The starting design was a helical minibinder of 76 residues, set against a DUF5318 domain-containing protein from Actinomycetota. All structures described here were computer models, and the effects on binding were predicted from them rather than measured.

Starting design: GLMEVIRALFESEPGLSEAEKRELERKVLEIFRRSRIRAEARDAVRRLFRENGLEDSAILYVILKTAFQEYREENQ

Target: MDYRLLREATLAGVRAGRIPRSDACDAHPELLRAARSYSEKTAEPCPLCGEGLLALVRYVFGPRLPPSGRCVATTGDWERIRRRKGDFTCYVVEVCPDCSWNHLRSRFGVAGCG

The two are predicted to dock like this:
Amino acid sequence: MDYRLLREATLAGVRAGRIPRSDACDAHPELLRAARSYSEKTAEPCPLCGEGLLALVRYVFGPRLPPSGRCVATTGDWERIRRRKGDFTCYVVEVCPDCSWNHLRSRFGVAGCG
Amino acid sequence: GLMEVIRALFESEPGLSEAEKRELERKVLEIFRRSRIRAEARDAVRRLFRENGLEDSAILYVILKTAFQEYREENQ
Repeated sequence: MDYRLLREATLAGVRAGRIPRSDACDAHPELLRAARSYSEKTAEPCPLCGEGLLALVRYVFGPRLPPSGRCVATTGDWERIRRRKGDFTCYVVEVCPDCSWNHLRSRFGVAGCG
Repeated sequence: GLMEVIRALFESEPGLSEAEKRELERKVLEIFRRSRIRAEARDAVRRLFRENGLEDSAILYVILKTAFQEYREENQ
């Protein structure tokens, strides 16, 4: 699942003044912490402030994981997920650590090997 | 779609029956329908979660913002 079209609609709304910037730049403190210290760093500039570089934060949901999801960043984290039985879902969130922009980027399935 | 995103959030709640999940989904949609801005929708959903013993989470706010924006795009 790709959220690119909805992301672009959100950005257009902010730029047109239909969506307050404070509504778009409202990353939860826990999400900002993850973006700073437990994320994939990218070279993509923030679409709103243009100065921060986007970080990708990943949350995995599935059997015997917390309802709030498991934040994964390293190869070791992924190997622990793949060793579990069942089907898992990963949400990828882009976050600007400078201005707190955040949006879903993608969602995909991960099958465990058990 | 919008409902698939909301359903996925509640699918990971092991303490909720299917009937409880569907009722919560309906309540989220009603909140979206009556909210004028995202802050109203956010605050109402936070209250709904608290009343049902559910934890809010960092990812919840991202999902809710995305879902509310999709709702508004479909109803404008």

The binder's fourth helix made most of the interface. At its near end, A58 and Y61 lay against target H28, while I59, V62 and I63 covered strands bearing target Y59, F61, Y91, V93 and L104. Binder K65 paired with target D26, and the rest of the helix ran past target Y3, L6 and A9. On the flanks, the binder's first helix and following loop reached target Y3, Y91, F61 and P67, and its third helix met target D23. Each new design was compared with the working design, the best so far, and its mutations were carried forward only if it did better.

T66L left predicted affinity essentially unchanged. In the fourth helix, threonine had touched target Y3, L6 and L104, and leucine exchanged Y3 for H103. The first helix also picked up contacts, but neither these nor the more hydrophobic side chain brought a net benefit.

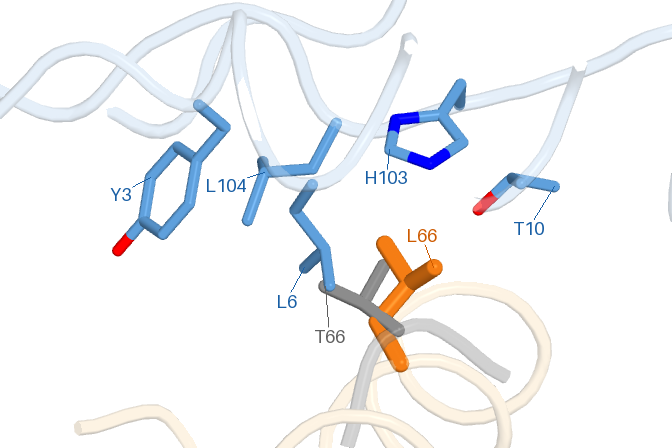
T66L near target Y3, L6, H103 and L104, with the old side chain gray, the new one orange and target residues blue. The close-ups each come from a single predicted structure, whose polar contacts are dashed; the text goes by what most predictions agree on, which may be fewer bonds.

With Q69K+E73H, predicted affinity fell. Binder position 69 left target L6 to hydrogen-bond with T10, while position 73 lost target A9 and only grazed L6. The new bond may not have repaid the lost packing along this target helix, though either mutation could have been responsible.

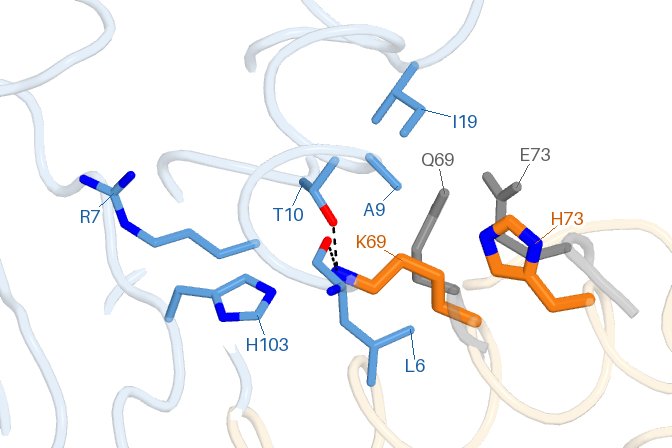
Q69K+E73H beside target L6, A9 and T10.

Y61L+V62M was expected to hurt binding. Leucine scarcely reached target H28, where the tyrosine ring had rested, and methionine kept valine's neighbors, target V93, H103 and L104. Loss of the ring contact or crowding by the longer methionine could explain the result.

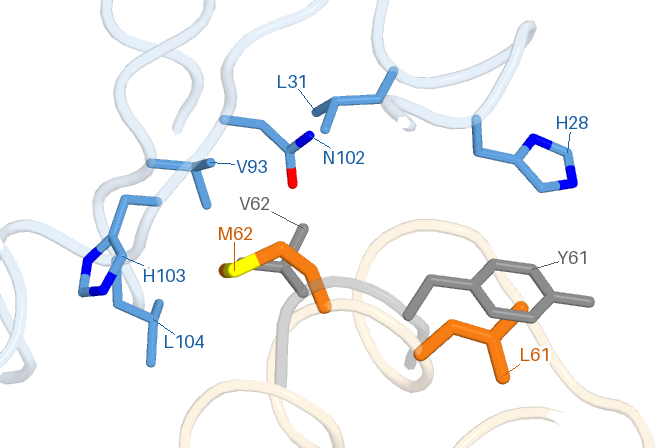
Y61L+V62M with target H28, V93, H103 and L104.

A58L+I59W lowered predicted affinity. Leucine stayed on target H28 but traded nonpolar L31 for charged E30, and tryptophan met the same target Y59 and F61 as isoleucine had. Binder V62 also lost target H103, suggesting that the added bulk disturbed the seating of the helix.

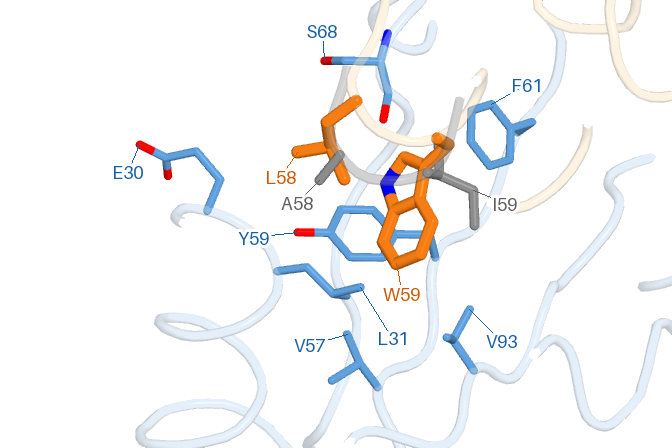
A58L+I59W among target E30, L31, Y59 and F61.

For I63Y, predicted affinity dropped. Tyrosine preserved isoleucine's contact with target Y91, added a hydrogen bond to it and reached target L104. These gains do not explain the drop, although burying a hydroxyl can cost more in lost bonds to water than it returns.

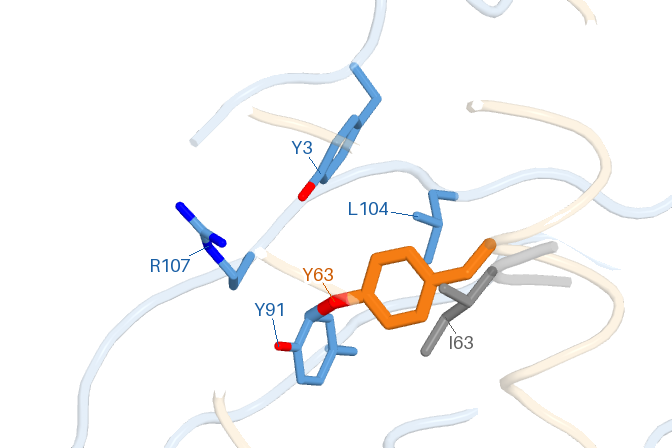
I63Y next to target Y91 and L104.

V62F made predicted affinity fall sharply. Valine had sat against target V93, H103 and L104, whereas phenylalanine lost H103 and extended to L31 and N102. In the middle of the interface, a large rigid ring probably could not fit without displacing its surroundings.

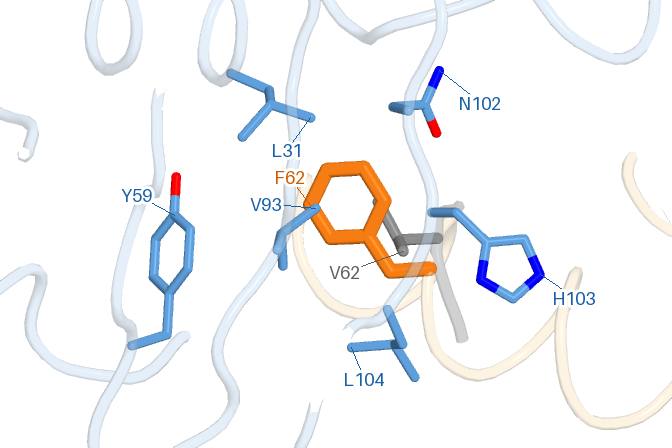
V62F amid target L31, V93, N102, H103 and L104.

K65L+E70P was expected to hurt binding severely. Lysine had formed a salt bridge with target D26 and hydrogen bonds to target A24 and N102, while glutamate had leaned on target L6. This design could not be placed reliably, so its contacts are unknown. Leucine cannot make lysine's polar bonds and proline tends to break helices, so either might have done the damage.

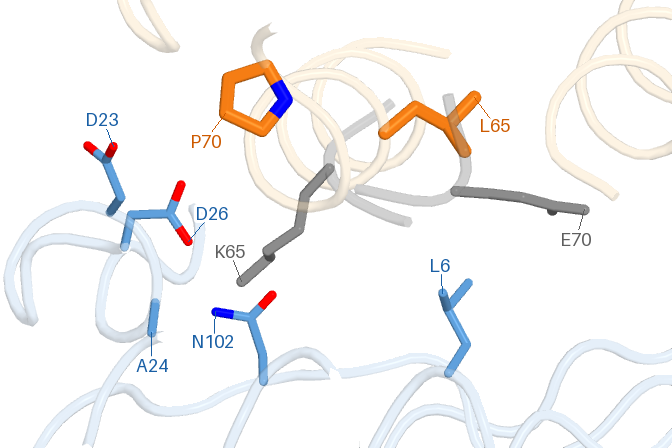
K65L+E70P overlaid on the working design's pose, near target L6, A24, D26 and N102.

With T66Y, predicted affinity declined. Tyrosine kept threonine's partners, target Y3, L6 and L104, and also lay against target H103 and hydrogen-bonded to it. On either side, however, binder V62 lost target H103 and binder E70 lost target L6. Since leucine had been tolerated here, the larger, stiffer ring may have made its contacts at its neighbors' expense.

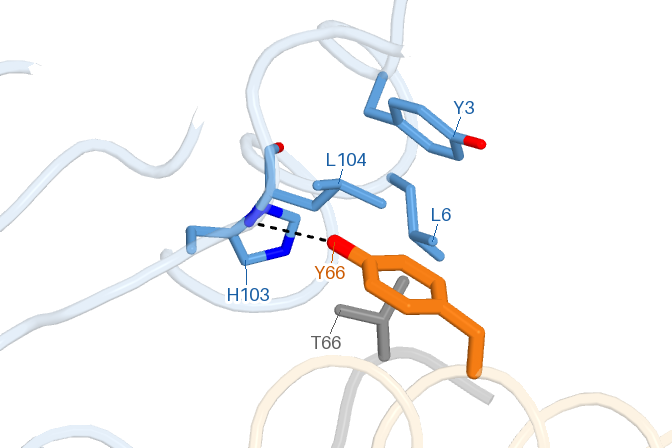
T66Y among target Y3, L6, H103 and L104.

R38K made no appreciable difference to predicted affinity. In the third helix, arginine had hydrogen-bonded to the backbone of target D23. Lysine remained against D23 but formed a salt bridge with target D26 instead, apparently an even trade.

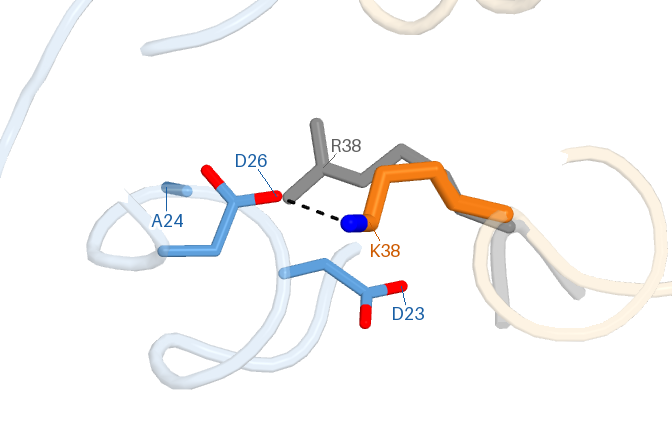
R38K beside target D23 and D26.

E13G also left predicted affinity steady. Glycine gave up this loop position's contact with target P67, while the first helix gained contacts with target Y3, Y91 and R107. Either glutamate contributed little or those gains offset its removal.

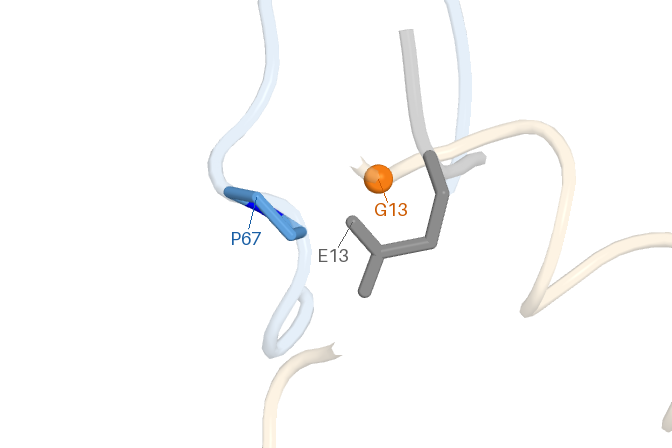
E13G next to target P67.

With S12W+P14D, predicted affinity rose, and this became the working design. Serine had touched target F61 and hydrogen-bonded to the backbone of P67. Tryptophan gave up that bond but spread across target F61, G62, P63 and P67, where aromatic and proline rings offer a good surface for its broad face. Binder position 14 made no lasting contact before or after. Tryptophan is thus the more visible explanation, but an effect of aspartate on the binder's loop cannot be excluded.

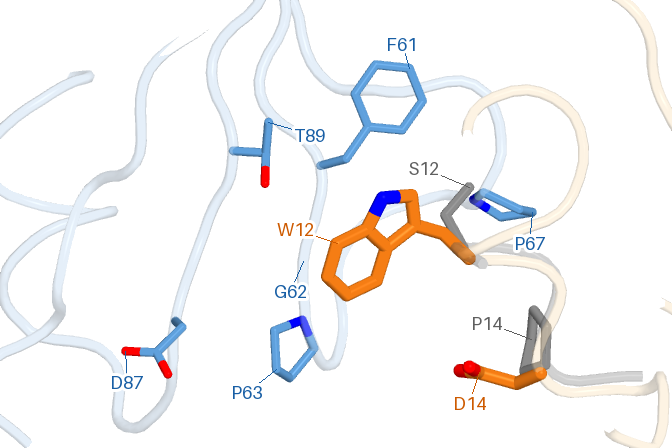
S12W+P14D with target F61, G62, P63 and P67.

R38P+I59E brought a steep fall in predicted affinity. Proline lost arginine's hydrogen bond to target D23 and hardly touched that residue. Glutamate took isoleucine's place against target Y59 and F61, probably burying a charge without a partner. Both changes could have been costly.

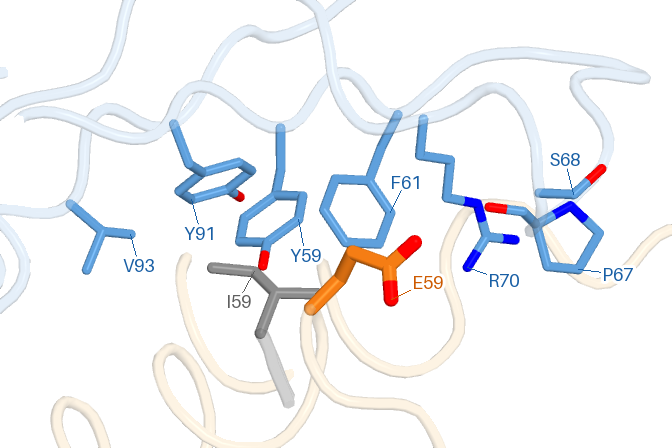
I59E, from R38P+I59E, against target Y59 and F61.

V5M was expected to help binding and joined the working design. Valine in the first helix had by now only brushed target Y3, whereas methionine settled against it, even as binder T66 lost that contact. The longer, flexible side chain seemed better able to span the gap to the ring.

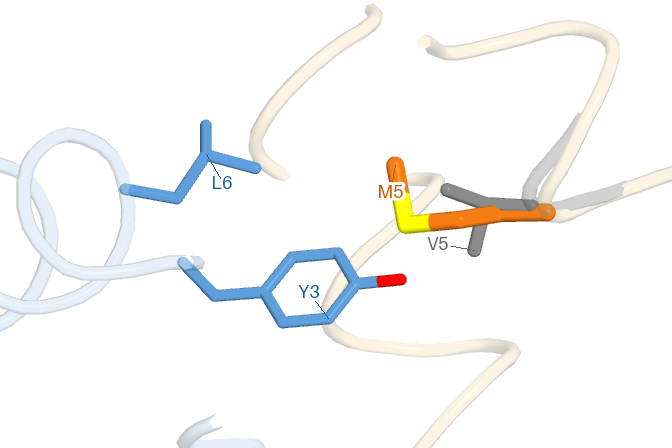
V5M beside target Y3 and L6.

E13W+A58Y reduced predicted affinity. Tryptophan simply retained glutamate's contact with target P67. Tyrosine added target E30 and Y59 to alanine's partners, H28 and L31, but binder L60 lost target S68 and binder I63 lost target F61. As in the design containing A58L, bulk here may have shifted the helix, though neither substitution was tested alone.

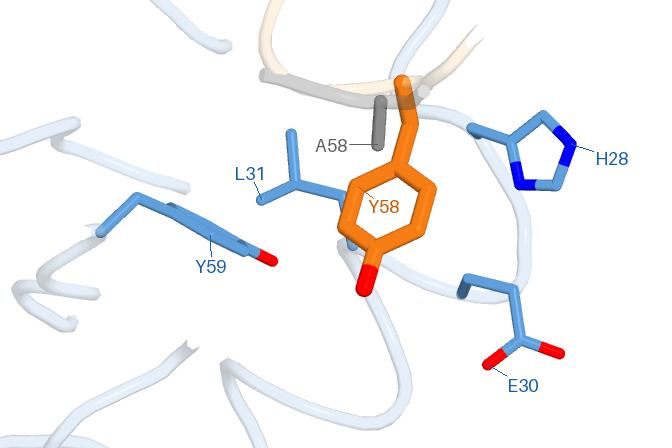
A58Y, from E13W+A58Y, among target H28, E30, L31 and Y59.

T66I+E70M was predicted to be roughly neutral. Isoleucine added target Y3, L6 and H103 to threonine's contact with L104, and methionine reached target Y3 as well as L6. Binder E73, however, lost target A9. As with T66L, more hydrophobic contact here yielded no clear return.

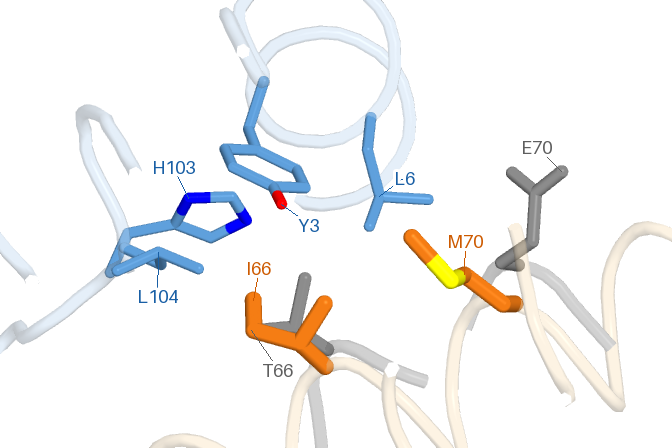
T66I+E70M near target Y3, L6, H103 and L104.

R38F+Y61Q raised predicted affinity, and both mutations entered the working design. Phenylalanine gave up the salt bridge that arginine then made with target D23, but lay against that residue and hydrogen-bonded to it through the binder's backbone. Binder A39 gained a similar bond, and binder I37 met target P20. Glutamine replaced a tyrosine that no longer held a steady contact, touching target H28 and bonding to the backbone of target D26. The pair plausibly fitted this polar stretch more closely, with the share of each unresolved.

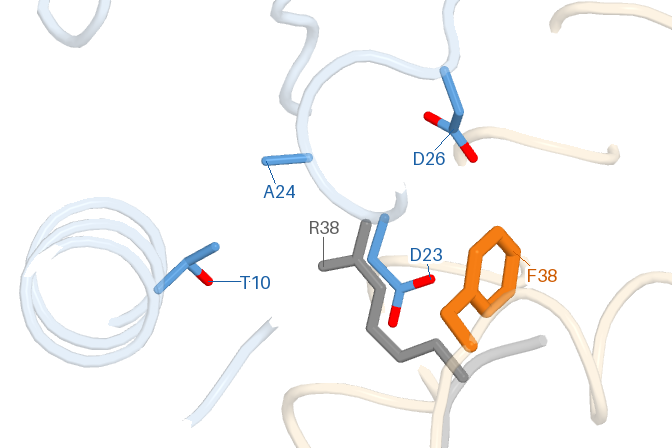
R38F, from R38F+Y61Q, beside target D23, A24 and D26.

After E70I+E73K, predicted affinity stayed about level, so the pair was not kept. Isoleucine rested on target L6 as glutamate had, while lysine only skimmed L6 and A9, the residue its predecessor had covered. Elsewhere, binder E4 gained target R107 and binder R72 lost target I19, shifts that may have balanced out.

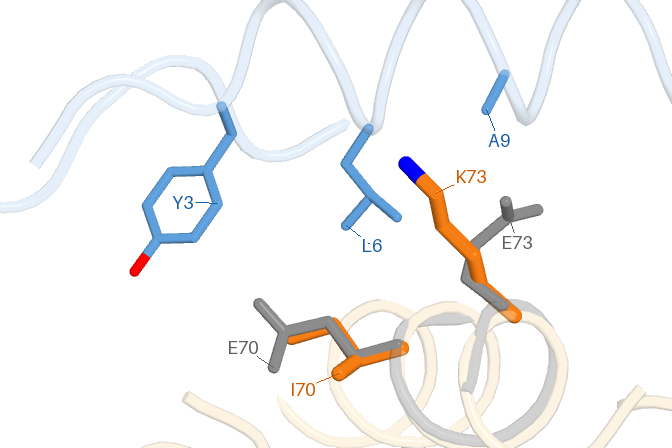
E70I+E73K near target Y3, L6 and A9.

The best design overall carried V5M+S12W+P14D+R38F+Y61Q. Its predicted affinity was far above that of the start, and its interface was modelled with confidence.

Final design: GLMEMIRALFEWEDGLSEAEKRELERKVLEIFRRSRIFAEARDAVRRLFRENGLEDSAILQVILKTAFQEYREENQ

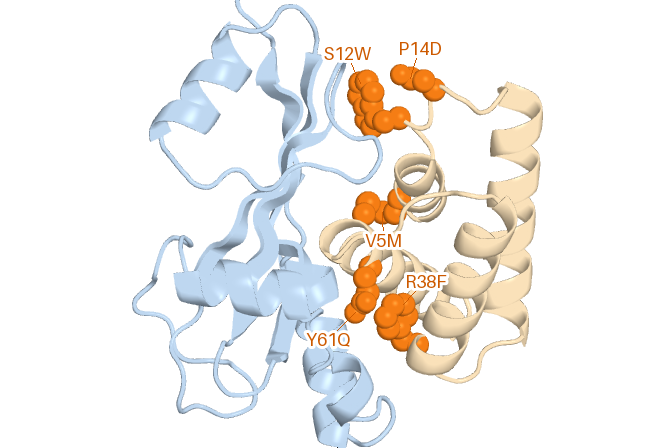
The whole final complex, with the target pale blue, the binder pale orange and side chains that differ from the start as orange spheres.

Against this target, the predictions favor a fourth helix with compact nonpolar side chains at binder positions 58, 59, 62 and 63, beside a K65 that bonds to target D26 and N102. Around that core, they favor methionine at 5 reaching target Y3, tryptophan at 12 across the target's F61 to P67 stretch (tested with D14), and F38 together with Q61 for hydrogen bonds along target D23 to D26. Binder positions 66 and 70 tolerate moderately sized hydrophobic residues without clear gain. The predictions argue against aromatic rings at 63, 66 and especially 62. On the less certain evidence of paired mutations, they also discourage bulk at 58, bulk or charge at 59, replacing Q69 and E73 together, losing K65, and putting proline into the contacting helices.